# Minibinder for an actinomycete transcriptional regulatory family protein

Target sequence: MIRDGREVHLTPTEWSMLAVLVRNRGKLVGQKELLHEVWGPAYSSETHYLRVYLAQLRRKLEIDPAHPKHLLTEAGMGYRFQE

Starting binder: PSEYQRRARRIEARLKELEAEIKSLIRRMRNGEGSYRRNMARYQEKSDEFREYFDRLLEIGKESGDPEIRAMAQSMARRMAKLQEENAEVAARQ

In silico complex, binder last:
Amino acid sequence: MIRDGREVHLTPTEWSMLAVLVRNRGKLVGQKELLHEVWGPAYSSETHYLRVYLAQLRRKLEIDPAHPKHLLTEAGMGYRFQE
Amino acid sequence: PSEYQRRARRIEARLKELEAEIKSLIRRMRNGEGSYRRNMARYQEKSDEFREYFDRLLEIGKESGDPEIRAMAQSMARRMAKLQEENAEVAARQ
């Protein structure tokens, strides 16, 4: 959870995705790697799942989800958490 | 159809209803119809409900191992991701 004094409810899947990104803060996490970490090795091409959940995370955690400062997309490559 | 397939089809039907409602909200905000603040709040409520049903569909697909159900989930994810992008464009213009 990004904000400690105010509870933001994240589902288990949202937590899992966020944890992978934060664990790798500052570094690119590829789409396939993120799918494997969140849903397992059987999931390698379902990149739209990542887009759905990233949008949900941004809505819940970013001050302005339309202009994210922390949950960044690296177009065509993957996603990155920036402190 | 199996019990998994019947459950998945009911969930898919609800997701399609939510999709239609979300599309309508995005169109209204794009056209300046009604209160932007109220429409965006409704969008967020419907998006949360969509995600809840989507999670259930993914769970059924994993439990059943049914490729048709997994295909339903992939289709709904693709459609929702597009709407989320459209909503982000509308919000960016505010």

All structures and binding outcomes here are computed predictions, not assay measurements.

## Around target Tyr49 and Tyr53

Step 1 pairs Asp55Ser with Gln84Lys. On binder helix 2, Asp55 hydrogen-bonds to target Tyr53. On helix 3, Gln84 bonds to the backbone of target Val52 and rests against Ala55. If both changes are introduced, predicted binding weakens sharply. No reliable pose emerges, and although either lost hydrogen bond could matter, their effects cannot be separated. The starting design remains the reference, the best so far.

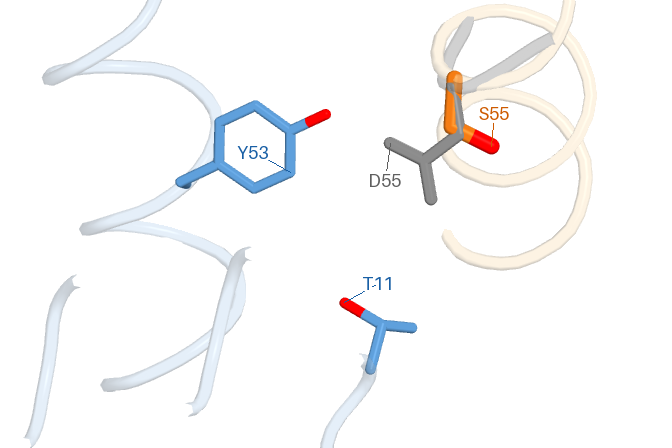
Asp55Ser on the earlier pose near target Thr11 and Tyr53, with the old side chain gray, the new one orange and target residues blue. In every panel, a dashed line is a polar contact in that particular model; only those that persist from model to model count as bonds in the text.

Step 2 tests Leu58Glu on helix 2, where the leucine lies against target Tyr49 and Tyr53. The predicted verdict is a large loss, and the change is dropped. The binder finds no dependable placement, probably because a carboxylate is costly to bury between aromatic rings.

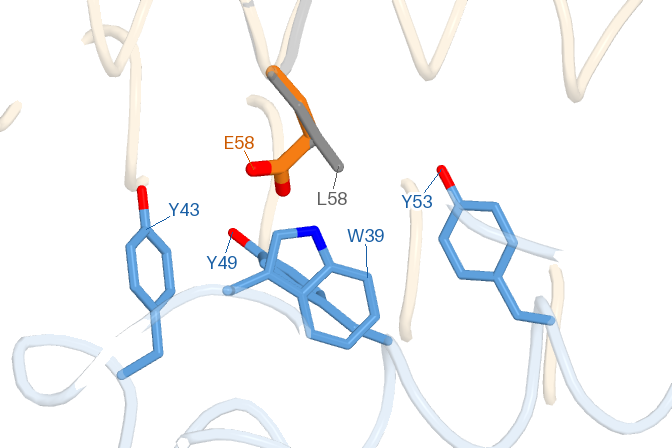
Leu58Glu on the earlier pose, with target Trp39, Tyr43, Tyr49 and Tyr53.

Step 3 combines Asp55Ser, again removing the aspartate that bonds to target Tyr53, with Arg70Glu on helix 3. Arg70 forms a salt bridge with target Glu46, bonds to the Ala42 backbone and leans on Tyr43. Under this pair, the modelled interface becomes far weaker, and neither change is kept. The pose is uncertain. Facing target Glu46 with another acid plausibly causes repulsion, but Ser55 may also contribute.

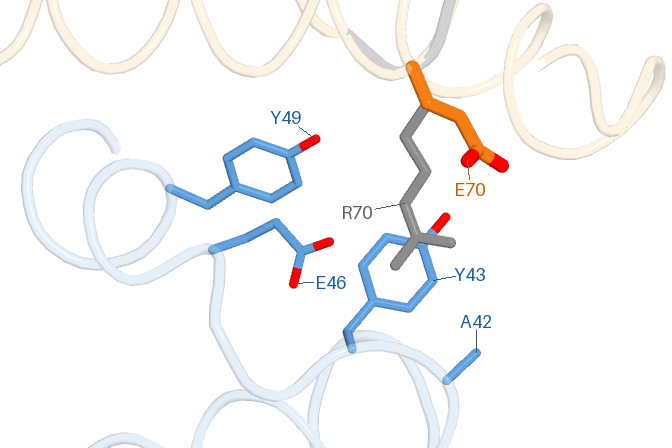
Arg70Glu on the earlier pose, with target Ala42, Tyr43, Glu46 and Tyr49.

Step 4 makes Glu49Gln at a helix 2 position with no lasting target contact. If it is introduced, predicted binding stays about the same, so the reference stands. Gln49 also stays clear of the target, which likely explains why its charge matters little. Elsewhere, binder Asp48 gains a hydrogen bond to target Gln56.

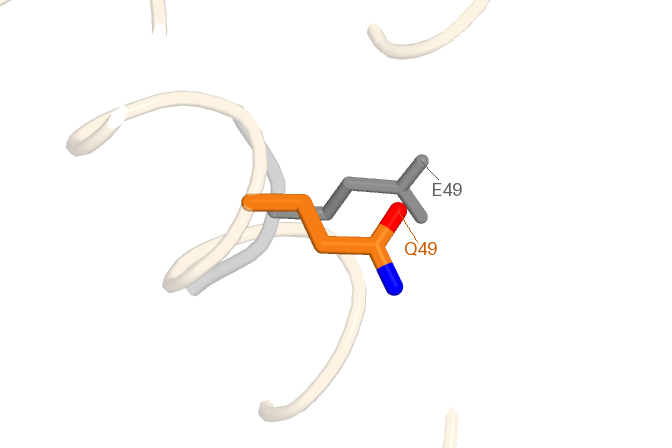
Glu49Gln, with no target residue near enough to draw.

## Helix 2 toward target Thr11, Thr13 and Trp39

Step 5 tries Asp55Ile, replacing the hydrogen-bond partner of target Tyr53 with a branched hydrocarbon. The computed verdict is a gain, and this becomes the reference. The binder shifts, and Ile55 settles against target Val52, Tyr53 and Gln56. Binder Glu52 takes over from Asp48 in the salt bridge to target Arg59, and binder Glu59 gains a hydrogen bond to target Thr11. Binder Arg51 leaves target Glu14 and Tyr53 and reaches Ala55. The benefit may come from this rearrangement as much as from the new nonpolar packing.

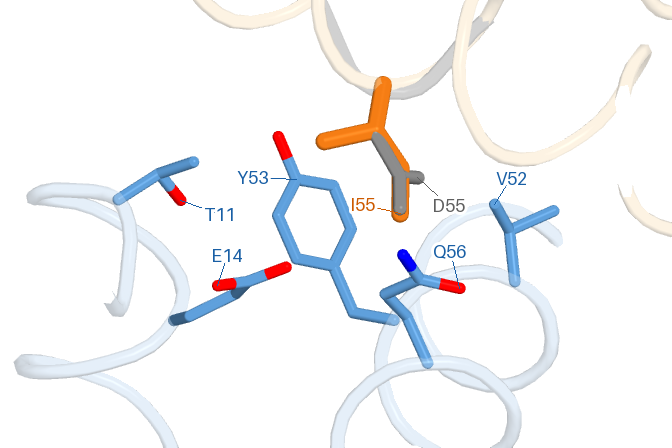
Asp55Ile, with the old binder laid onto the new pose, near target Thr11, Glu14, Val52, Tyr53 and Gln56.

Step 6 is Glu59Ile on helix 2. The glutamate both hydrogen-bonds to and rests on target Thr11, Thr13 and Tyr53. Under this change, the interface is expected to become much weaker, so Glu59 stays. No trustworthy pose results, likely because isoleucine offers those three hydroxyl-bearing residues no polar partner.

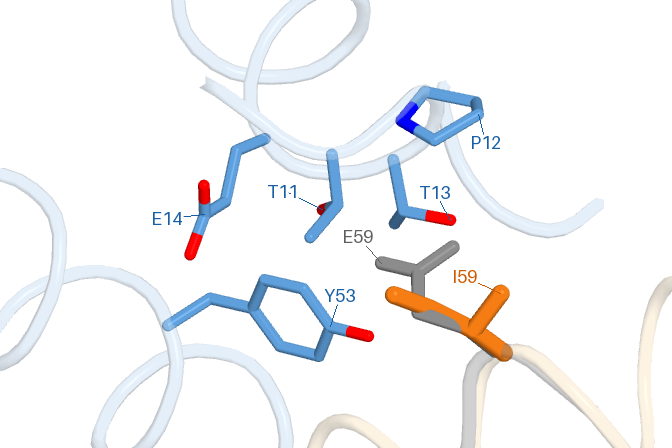
Glu59Ile on the earlier pose, with target Thr11, Pro12, Thr13, Glu14 and Tyr53.

Step 7 joins Ile60Leu and Lys62His on helix 2. Ile60 has no consistent target contact, while Lys62 bonds to target Thr13 and the Val38 backbone and lies on Trp39. If both go in, predicted binding falls steeply, and they are discarded. The placement is unreliable. Histidine may lack lysine's reach, though an effect of Leu60 on the binder's fold cannot be excluded.

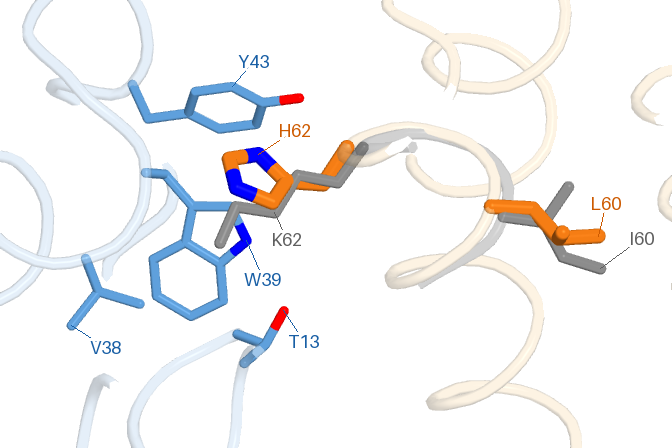
Lys62His and Ile60Leu, with target Thr13, Val38, Trp39 and Tyr43.

Step 8 makes Leu58Ile, where the leucine now sits against target Trp39, Tyr49 and Tyr53. The predicted verdict is a heavy loss, and Leu58 is retained. Ile58 touches the same three rings, but binder Glu59 loses its packing against target Thr11, Thr13 and Tyr53. Branching closer to the backbone may disturb how the helix seats, which suggests that shape matters here as well as hydrophobicity.

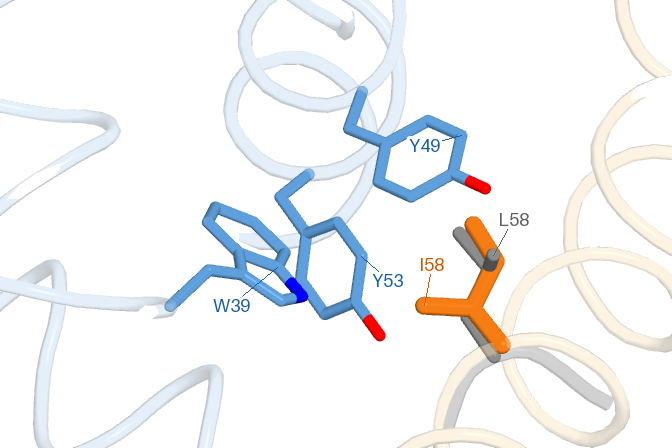
Leu58Ile, with target Trp39, Tyr49 and Tyr53.

## Along target Val52 and the polar flanks

Step 9 couples Arg51Trp with Lys62Val on helix 2. Arg51 contacts target Val52 and Ala55, bonds to Gln56 and sits near the like-charged Arg59. Lys62 reaches target Thr13, Val38 and Trp39. Under these changes, the computed interface becomes far weaker, and both are dropped. There is no convincing pose. Tryptophan could be too bulky or valine too short and nonpolar, and the pair does not tell us which.

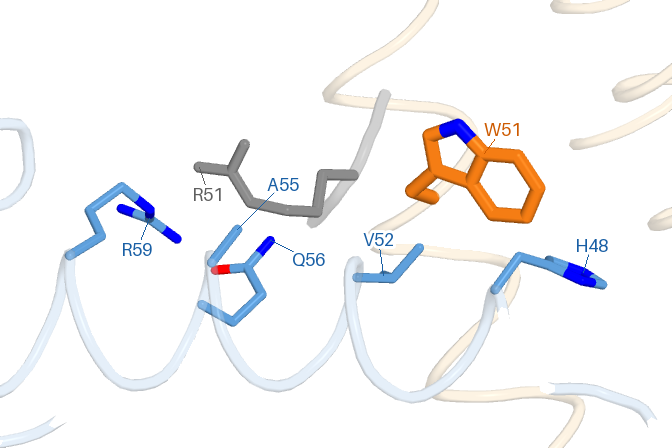
Arg51Trp, with target His48, Val52, Ala55, Gln56 and Arg59.

Step 10 tests Glu59Leu, again at the glutamate bonded to target Thr11, Thr13 and Tyr53. If it is introduced, modelled binding weakens greatly, leaving the reference unchanged. As with isoleucine, no settled pose appears, which points to the missing carboxylate more than to side-chain branching.

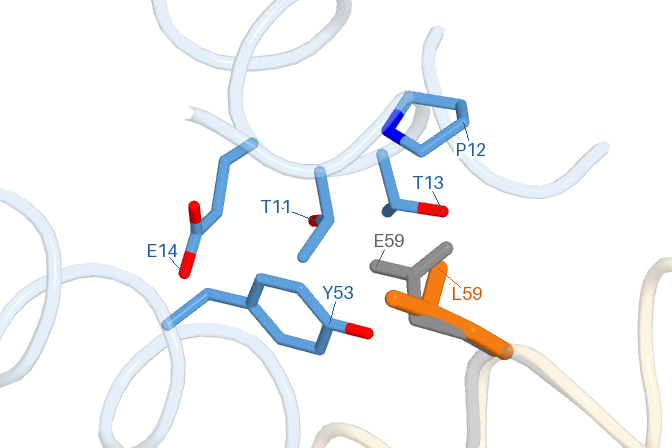
Glu59Leu on the earlier pose, with target Thr11, Pro12, Thr13, Glu14 and Tyr53.

Step 11 is Phe54His on helix 2, where the phenyl ring rests on target Tyr49 and Val52. The predicted verdict is a large loss, so Phe54 stays. The binder cannot be placed with confidence. A smaller, more polar ring probably covers this hydrophobic patch poorly.

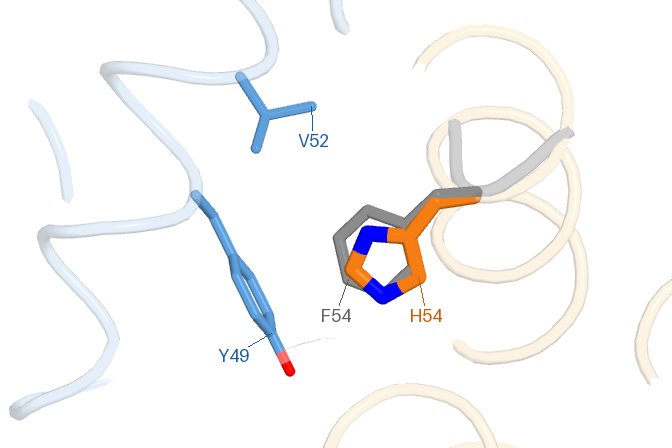
Phe54His on the earlier pose, with target Tyr49 and Val52.

Step 12 combines Glu52Leu and Lys62Ile on helix 2. Glu52 forms a salt bridge with target Arg59, and Lys62 contacts target Thr13, Val38 and Trp39. Under this pair, the interface is predicted to be much weaker, and neither is kept. The pose is undefined, perhaps because both changes strip away polar contacts. All three Lys62 replacements come with a second change, so its importance is suggested but not isolated.

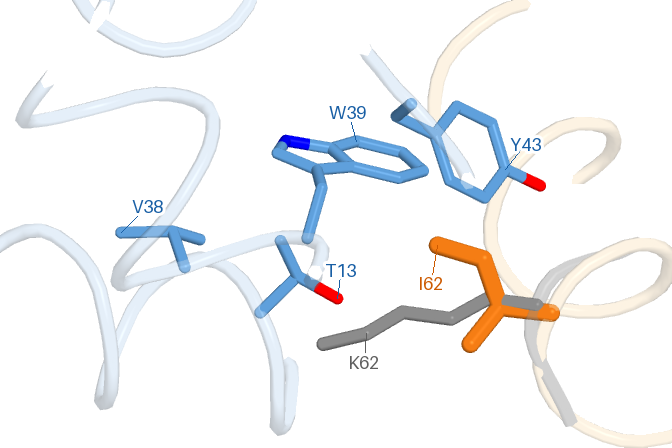
Lys62Ile on the earlier pose, with target Thr13, Val38, Trp39 and Tyr43.

Step 13 makes Arg70Phe on helix 3, removing the arginine that engages target Ala42, Tyr43 and Glu46. If it is introduced, expected binding drops sharply, so Arg70 remains. No reliable pose forms. Phenylalanine might lie against target Tyr43, but it can supply neither the salt bridge nor the backbone hydrogen bond, which likely explains the loss.

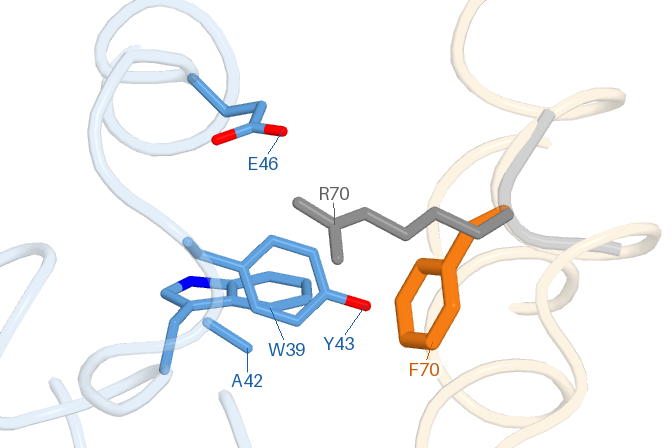
Arg70Phe on the earlier pose, with target Trp39, Ala42, Tyr43 and Glu46.

## Helix 2 across target Arg59, Tyr53 and Thr11

Step 14 tries Arg51Met. The arginine touches target Val52, Ala55 and Gln56, with its positive charge close to target Arg59. The computed verdict is a gain, making this the reference. The pose shifts, and Met51 lies against target Val52, Tyr53 and Gln56. Binder Asp48 reclaims the salt bridge to target Arg59 from Glu52, binder Ser47 bonds to target Gln56, and binder Gln74 meets target Glu46. Binder Phe54 and Ile55 both leave target Val52. Methionine probably preserves flexible packing while relieving the charge repulsion.

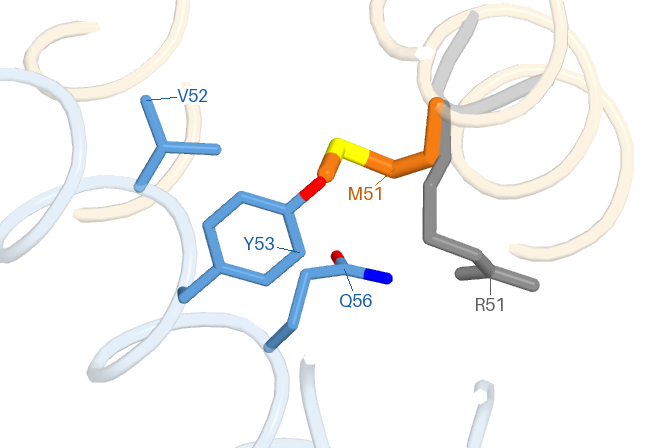
Arg51Met, with the old binder laid onto the new pose, near target Val52, Tyr53 and Gln56.

Step 15 pairs Gln44Glu on helix 2 with Met76Leu on helix 3. Gln44 only grazes target Arg59, and Met76 has no persistent target contact. Under these changes, the predicted interface becomes stronger, and both enter the reference. Glu44 now rests against target Arg59, Leu76 stays off the interface, and binder Gln84 loses a hydrogen bond to target Gln56. An acid near the arginine may help even without a salt bridge, or leucine may steady the fold. Neither can be credited alone.

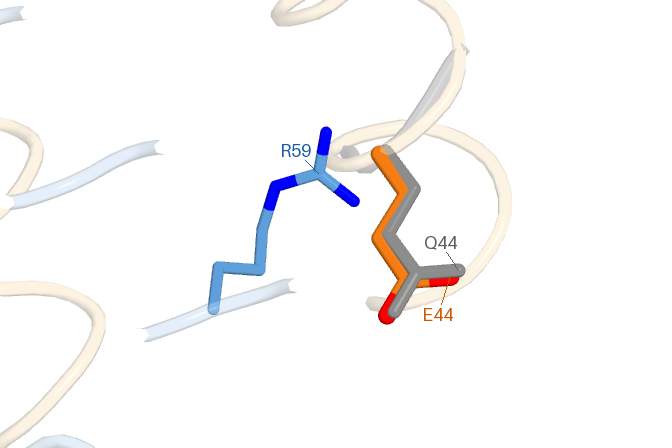
Gln44Glu, with target Arg59.

Step 16 is Phe54Tyr, adding a hydroxyl to the ring that now lies on target Tyr49 and Tyr53. If it is introduced, computed binding weakens severely, and the change is dropped. No dependable pose remains. Together with Phe54His, this suggests a snug site that tolerates polar atoms poorly.

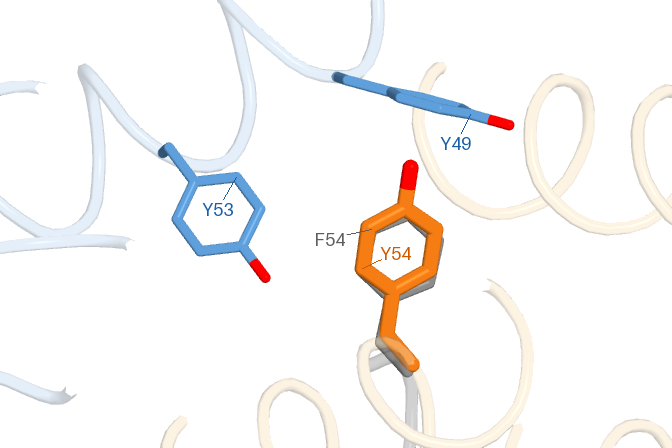
Phe54Tyr on the earlier pose, with target Tyr49 and Tyr53.

Step 17 makes Ile55Asp, restoring the starting residue where isoleucine now only brushes target Thr13 and Tyr53. The predicted verdict is a gain, and the change is kept. Asp55 hydrogen-bonds to target Thr11, Thr13 and Tyr53, and to the Thr13 backbone. Binder Glu52 gains target His9 and Thr11, and binder Leu58 gains Tyr53, while binder Ala88 leaves target Pro65 and Ala66. The shift in step 14 apparently brings position 55 toward a hydroxyl cluster suited to a carboxylate, so the preferred residue seems to depend on the pose.

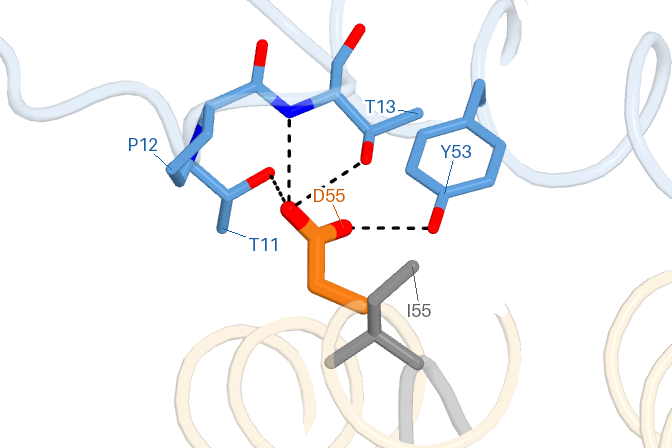
Ile55Asp, with target Thr11, Pro12, Thr13 and Tyr53.

## What the target favors

The best design overall comes from step 17 and differs from the start by Gln44Glu, Arg51Met and Met76Leu. It has a confidently modelled interface and is predicted to bind far better than the starting design.

Final binder: PSEYQRRARRIEARLKELEAEIKSLIRRMRNGEGSYRRNMARYEEKSDEFMEYFDRLLEIGKESGDPEIRAMAQSLARRMAKLQEENAEVAARQ

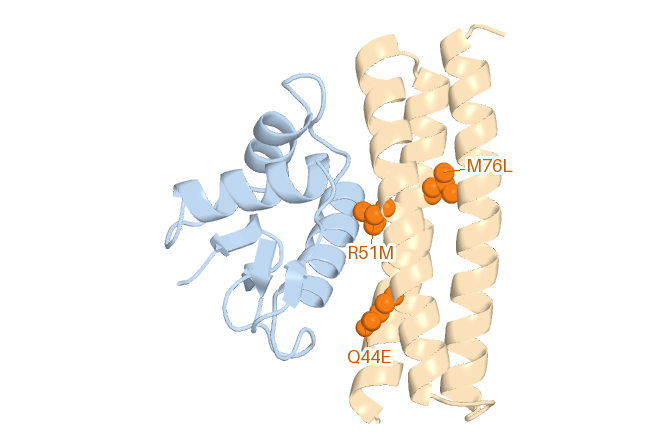
The final complex, with the target pale blue, the binder pale orange and side chains that differ from the start as orange spheres.

The predictions favor a nonpolar center on helix 2: binder Met51, Phe54 and Leu58 over target Trp39, Tyr49, Val52 and Tyr53. On helix 3, binder Ala73, Ala77 and Met80 extend the packing along target His48, Tyr49 and Val52, though these positions are untested.

Around that center, the models favor matched polar groups. The target's Thr11, Thr13 and Tyr53 cluster prefers an acid, supplied by binder Glu59 in an intermediate pose and by Asp55 in the final one. Target Arg59 and Lys60 pair with binder Asp48, with Glu44 alongside Arg59. Target Glu46 and the Ala42 backbone suit binder Arg70, and binder Lys62 bonds to the backbone of target Trp39.

The predictions argue against polar rings at binder position 54, charge or early branching at 58, positive charge near target Arg59, and hydrophobic replacements for side chains with several polar contacts. Whenever the pose shifts, earlier choices are worth testing again.